A phenylalanine sat beside a proline in a loop of the target, an SRPBCC family protein from Sulfolobaceae. Around it lay the binding site, with strands bearing arginines and lysines and a helical stretch rich in hydrophobic side chains.

Target sequence: MIEFRVSREIKNPEAVWKVASDVVSIPKYWKGISRLDVQKVGDHYEGKVRFAFPSTSYVRIFVDDDNKIMKIEFTKGIIKGFNEVGVKESEIYSFWKVSESIILKPFEKRNFEHFKLGAEHALERIIESVNV

Starting minibinder, 75 residues: NKEKIINLVKEGLLKIMSGEDLTEEEAKAVAEFFKKHPEAYDEWYEEFSEIRKKVDDPKEIDPDVVLKFVKRYYN

In silico complex, binder last:
Amino acid sequence: MIEFRVSREIKNPEAVWKVASDVVSIPKYWKGISRLDVQKVGDHYEGKVRFAFPSTSYVRIFVDDDNKIMKIEFTKGIIKGFNEVGVKESEIYSFWKVSESIILKPFEKRNFEHFKLGAEHALERIIESVNV
Amino acid sequence: NKEKIINLVKEGLLKIMSGEDLTEEEAKAVAEFFKKHPEAYDEWYEEFSEIRKKVDDPKEIDPDVVLKFVKRYYN
Repeated sequence: MIEFRVSREIKNPEAVWKVASDVVSIPKYWKGISRLDVQKVGDHYEGKVRFAFPSTSYVRIFVDDDNKIMKIEFTKGIIKGFNEVGVKESEIYSFWKVSESIILKPFEKRNFEHFKLGAEHALERIIESVNV
Repeated sequence: NKEKIINLVKEGLLKIMSGEDLTEEEAKAVAEFFKKHPEAYDEWYEEFSEIRKKVDDPKEIDPDVVLKFVKRYYN
């Protein structure tokens, strides 16, 4: 089980949320995601995510504008769980909780560090896009 | 049976790349493959990340390319 929370301080939560919640732009900020093929289905998005690591997962994405929370659920594939991205008054956070298949178990410690660093960089890229 | 194991690893890797569920046998075979050949994990990442960018559907990846990759480690 890989579980962690990363966060960064922000000054403009409305502007940050607008960038963070743009589903089409997710691969621009989350470089561990090389491609996202989703369609809106009712009140959420469904489809497939292609990781930079050569695996594909099925995904559902829920965007709650009232609470400024986006939940990216990985529903099928060798990585399952979620990444929750939230914007508060003075911070943006990413909370990951994912299980890995037996295939990835020997690499779990390395994968934890890669996911955590990737999430930190994604938050930084989101913030930089607002500040420039 | 070496040939059976090679085919289980090949099928497992194809399913990982396409997002399909692996059988228990395929998952065990791939797990053992990467455990025995840790360098294959990084080589697979490097070689197939570029290949996957060039296809609209991961199922278009030639199974023989994956088979040749796996056979590299079974001499």

All structures and outcomes here were computed, and none was confirmed by experiment. Each mutant was made from the best binder so far, called the reference, and compared with it. Replacements were always in the binder.

## Mutant 1

For M17A, the predicted binding verdict was unfavorable. In the binder's first helix, alanine kept the backbone hydrogen bond to target Thr56 but lost methionine's packing against target Pro54. Binder Arg52 also lost contacts with target Ser55 and Thr56, suggesting that the long side chain supported this whole patch.

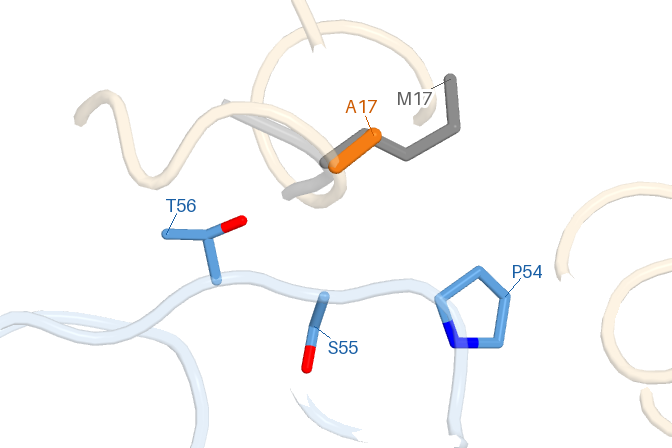
M17A near target Pro54, Ser55 and Thr56, with the old side chain gray, the new one orange and target residues blue. Dashes in these pictures mark polar contacts in a single prediction; only those that persist from model to model count as bonds in the text.

## Mutant 2

In predicted binding, L22Y/F34W made the binder inferior to the reference. Binder Tyr22 gained a hydrogen bond to target Ser101 and fuller contact with Ile103. Binder Trp34 covered target Ile103 and Phe107 as phenylalanine had, but binder Ala31 lost target Ile102. Added bulk at either position may have disturbed the fit.

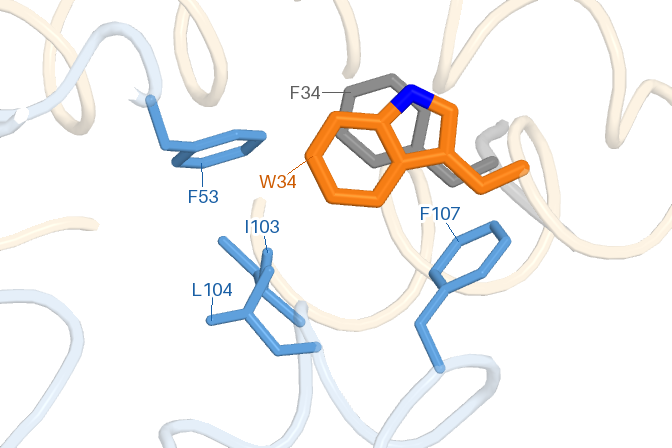
F34W with target Phe53, Ile103, Leu104 and Phe107.

## Mutant 3

The change was D21E/Y45G, and the modelled hold was about the same. Binder Glu21 still rested against target Lys76, while glycine gave up most of Tyr45's contact with target Ala52, Phe53 and Pro54. The contacts did not explain this tolerance, and the reference stayed.

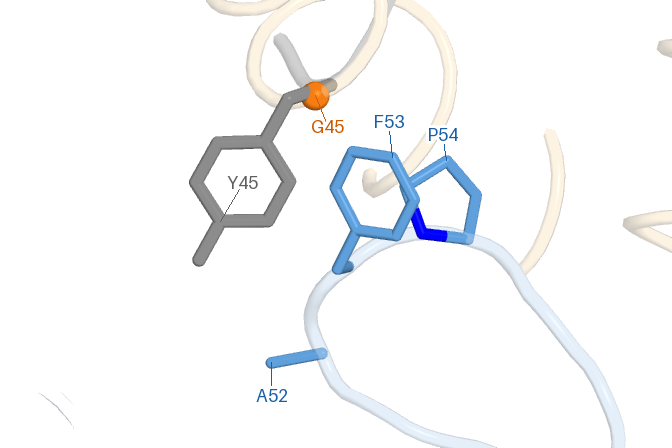
Y45G with target Ala52, Phe53 and Pro54.

## Mutant 4

For A27E/D56E, the computed verdict was favorable. In the binder's second helix, Glu27 lay against target Ile102 and Ile103, which alanine had only grazed, and hydrogen-bonded to Ser101. Binder Glu56 preserved the salt bridge to target Arg35 and the backbone hydrogen bond to Arg50. Neither replacement was tested alone, and both entered the reference.

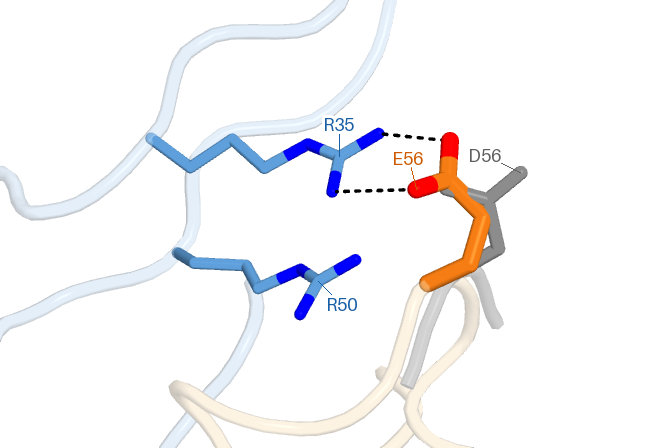
D56E with target Arg35 and Arg50.

## Mutant 5

G19D/P38M left the binder inferior to the reference in expected binding. Binder Asp19, in a loop, formed a salt bridge with target Lys48, and binder Met38 reached target Pro106 and Phe107. Both positions had hardly touched the target before, so contacts did not explain the decline. The loop perhaps needed glycine's backbone freedom.

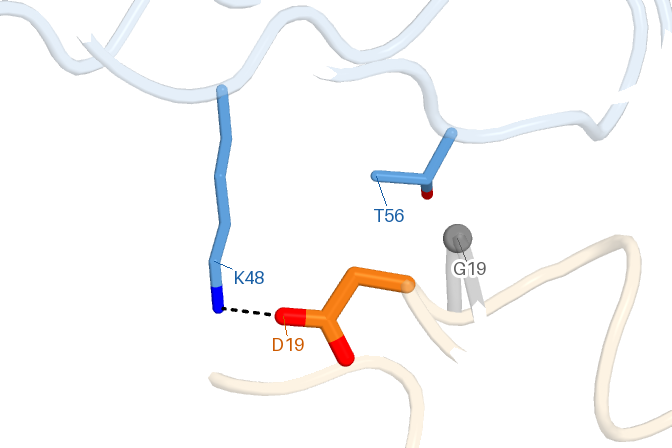
G19D with target Lys48 and Thr56.

## Mutant 6

With I16L, the predicted hold was neither clearly tighter nor looser. Leucine kept isoleucine's packing against target Ser55 and Ile78 and its backbone pairing with Thr56. A similar aliphatic side chain apparently served as well, but it was not carried forward.

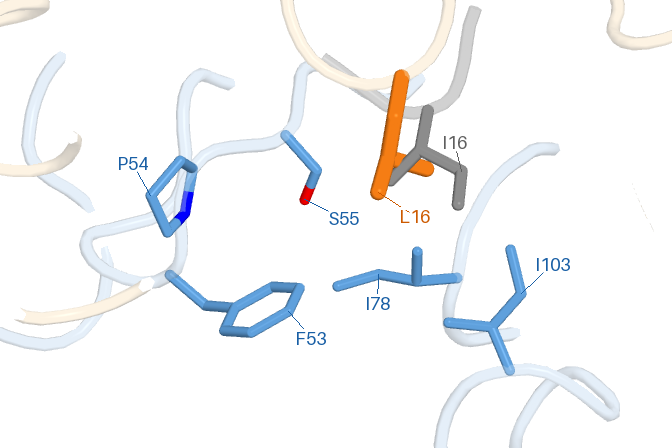
I16L with target Ser55, Ile78 and Ile103.

## Mutant 7

For M17I/R52K, the modelled verdict was unfavorable. Binder Ile17 lost target Pro54, as alanine had. In the binder's third helix, Lys52 still bonded to the backbone of target Ser55 but lacked arginine's hydrogen bonds to target Arg50, Phe51 and Thr56. Either loss could have been responsible.

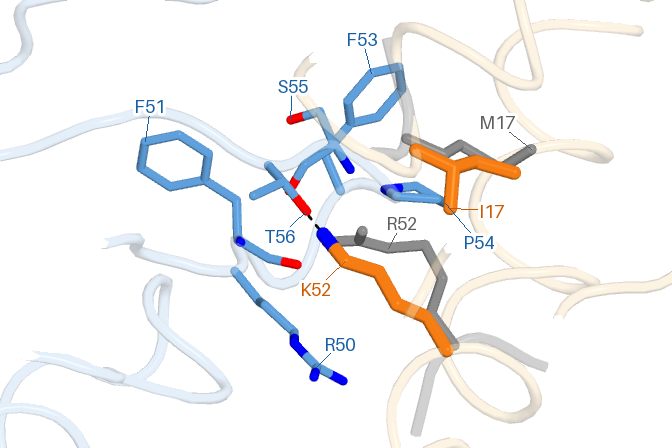
M17I/R52K with target Arg50, Phe51, Pro54, Ser55 and Thr56.

## Mutant 8

In computed binding, F48L made the binder inferior to the reference. Phenylalanine had reached from the third helix onto target Pro54, which leucine only brushed. Aromatic faces pack well against proline, and a new contact there from binder Ser49 apparently did not compensate.

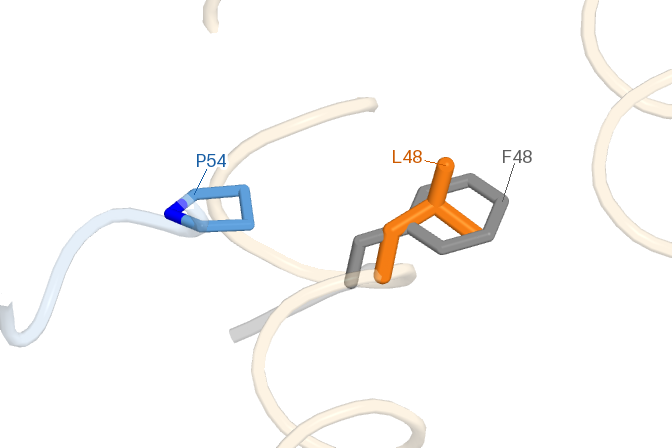
F48L with target Pro54.

## Mutant 9

The change was D21Q, and the expected hold was essentially unchanged. Glutamine gave up aspartate's contact with target Lys76, suggesting that this loop contact contributed little. The reference kept Asp21.

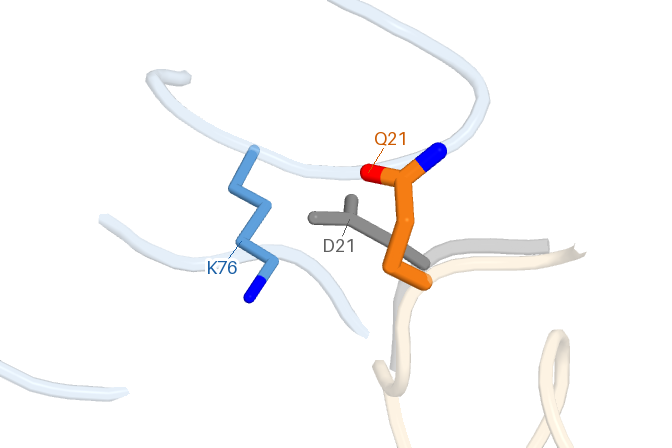
D21Q with target Lys76.

## Mutant 10

For W44I/V55E, the predicted verdict was unfavorable. Binder Ile44 kept target Pro54 and added Phe53, but binder Tyr45 and Arg52 both slipped off that proline. Binder Glu55 lost valine's backbone hydrogen bond to target Arg50. The two effects could not be separated.

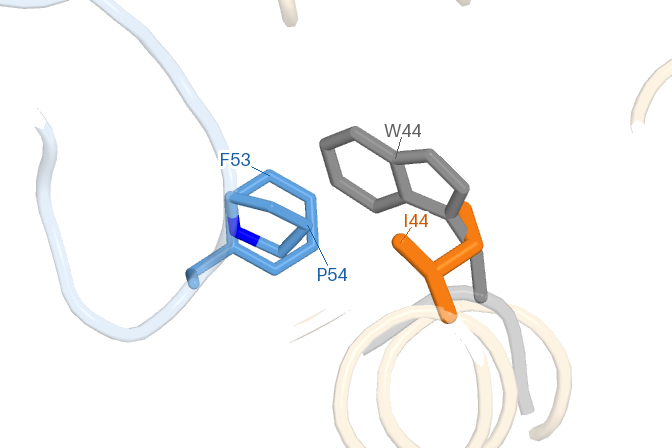
W44I with target Phe53 and Pro54.

## Mutant 11

P38V put the binder on par with the reference in modelled binding and was not retained. Proline had only skimmed target Phe107, and valine made no lasting contact, consistent with a position at the rim of the interface.

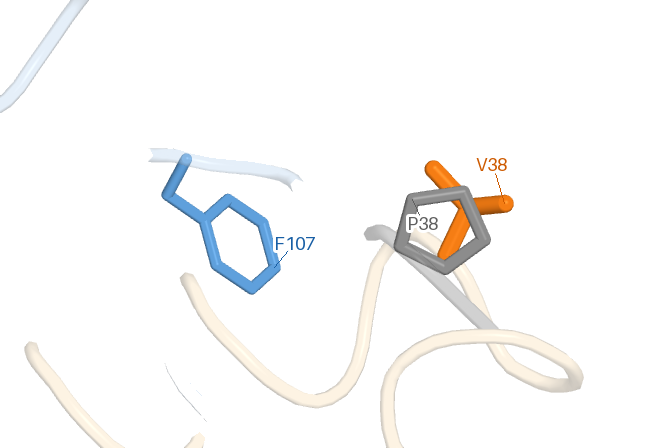
P38V with target Phe107.

## Mutant 12

With G19M/E56N, the computed hold was much looser. Binder Met19 spread over target Thr56, Ser57, Tyr58 and Lys76, where glycine had made little contact. Binder Asn56 reduced the salt bridge with target Arg35 to a hydrogen bond. Loop strain, lost charge or both may have outweighed the added packing.

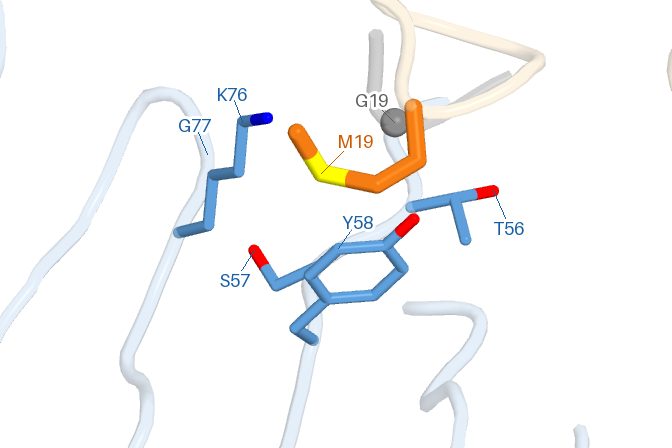
G19M with target Thr56, Ser57, Tyr58 and Lys76.

## Mutant 13

For F34K, the expected verdict was strongly unfavorable. Lysine still met target Phe107 but lost Ile103, and binder Tyr41 lost target Leu104. Exchanging an aromatic ring for a charged side chain probably suited this hydrophobic patch poorly.

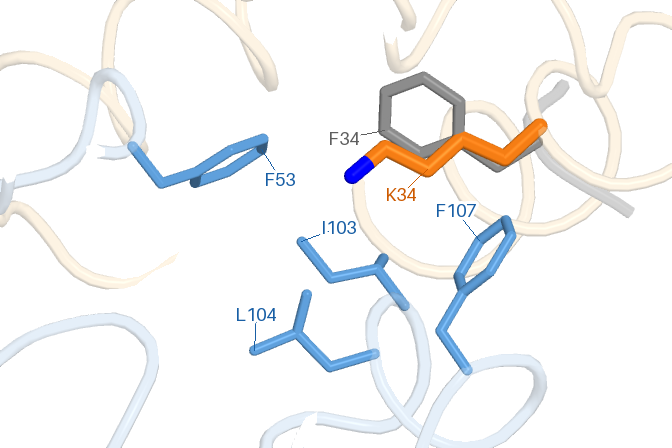
F34K with target Phe53, Ile103, Leu104 and Phe107.

## Mutant 14

In predicted binding, G19L/D42Q made the binder far inferior to the reference. Binder Leu19 gained packing against target Lys48, Thr56, Ser57 and Tyr58, while binder Gln42 traded a salt bridge with target Arg110 for a hydrogen bond. Once again the glycine and an acid went together, leaving the cause unresolved.

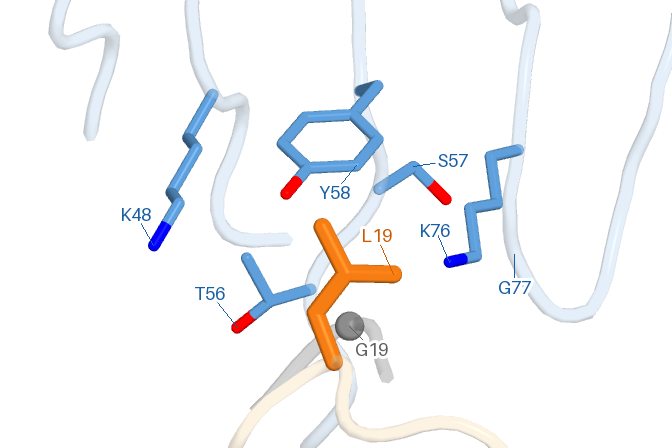
G19L with target Lys48, Thr56, Ser57 and Tyr58.

## Mutant 15

The change was Y41E/E56F, and the modelled hold was much looser. Binder Glu41 gained a salt bridge to target Arg110 and touched Phe53 but lost Leu104. Binder Phe56 lay broadly across target residues including Arg35, Lys48 and Arg50, without the former salt bridge. An acid among hydrophobic residues and a ring among basic ones were both plausible mismatches.

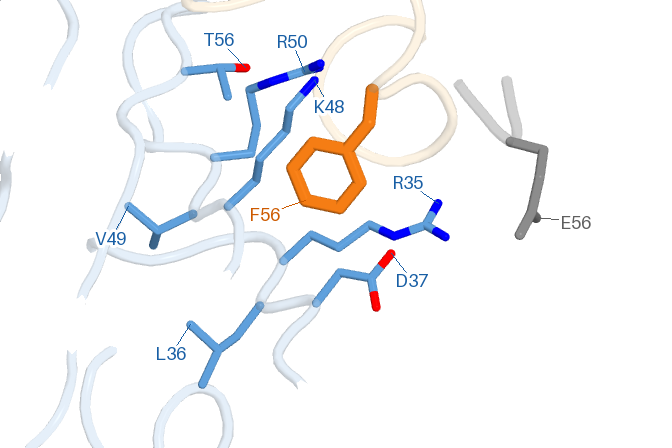
E56F with target Arg35, Lys48 and Arg50, the old binder superimposed on the new pose.

## Mutant 16

For K28Q/W44Y, the computed verdict was favorable. Tryptophan had rested on target Pro54, whereas binder Tyr44 also reached target Phe53 and hydrogen-bonded to the proline's backbone. Binder Gln28 only grazed target Ile102, where lysine had made no stable contact. Tyrosine seemed the likelier contributor but was not isolated. Both replacements joined the reference.

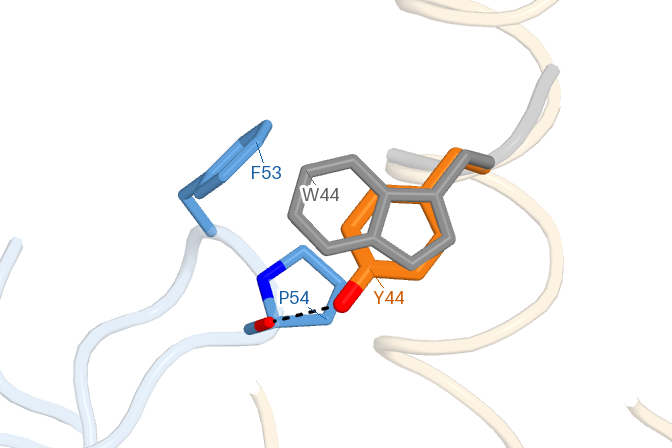
W44Y with target Phe53 and Pro54.

## Mutant 17

I16H left the binder far inferior to the reference in expected binding. Histidine kept the backbone pairing with target Thr56, swapped packing on Ser55 for a backbone hydrogen bond, and lay against Ile78 and Ile103. Since leucine had been tolerated, burying a polar ring beside these isoleucines was the likely cost.

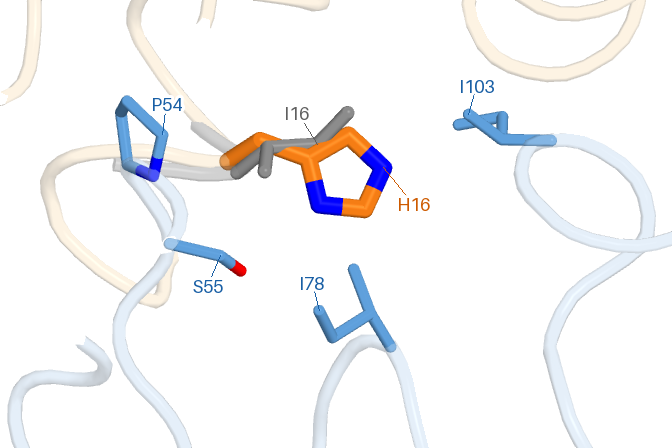
I16H with target Pro54, Ser55, Ile78 and Ile103.

## Mutant 18

With R52H, the predicted hold was tighter. Histidine kept the packing against target Arg50, Pro54 and Ser55 and the hydrogen bond to Thr56. Being mostly neutral, it probably relieved repulsion from target Arg50, to which it also made a backbone hydrogen bond. Binder Ser49 gained a hydrogen bond to target Ala52, and binder Lys53 reached target Ser34 and Arg35. This mutant became the reference.

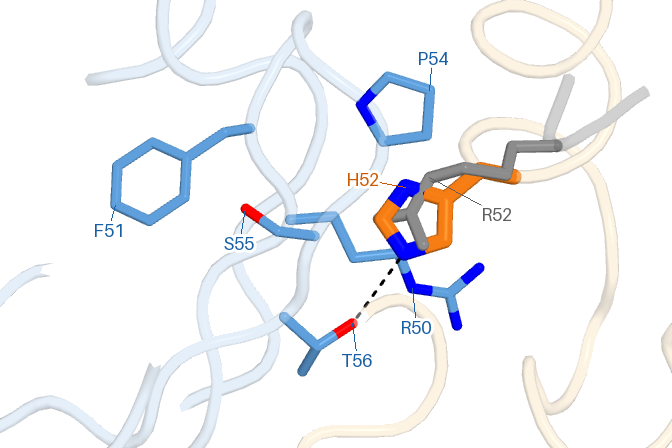
R52H with target Arg50, Pro54, Ser55 and Thr56.

## Final design

The best design carried A27E/K28Q/W44Y/R52H/D56E. It was predicted to bind far better than the start, with a confidently modelled interface.

Final sequence: NKEKIINLVKEGLLKIMSGEDLTEEEEQAVAEFFKKHPEAYDEYYEEFSEIHKKVEDPKEIDPDVVLKFVKRYYN

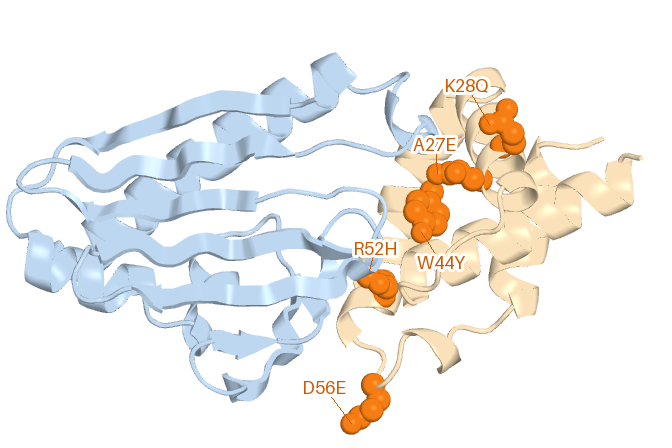
The final complex, with the target pale blue, the binder pale orange and side chains that differ from the start as orange spheres.

## What the predictions favored

The predictions favored nonpolar cover for the target's hydrophobic residues: an aliphatic side chain at binder position 16 against target Ile78, and binder Phe34 and Tyr41 over target Ile103, Leu104 and Phe107. Binder Glu27 lay along the edge of that patch. Around the target's Phe53 and Pro54 loop, they favored binder Met17, Phe48 and probably Tyr44, whereas Tyr45 appeared dispensable.

Near the target's arginines, the preferred design had histidine at binder position 52, offering packing and hydrogen bonds with little positive charge, and acids at 42 and 56. Support for those acids came only from paired replacements, and binder Glu56 no longer bridged to target Arg35 in the final model.

The clearest things to avoid in the binder were a polar ring at 16, a positive charge at 34 and smaller side chains at 17 or 48. Keeping binder Gly19 also looked prudent: every mutant that replaced it, always alongside another change, gained contacts there yet was predicted to bind less well.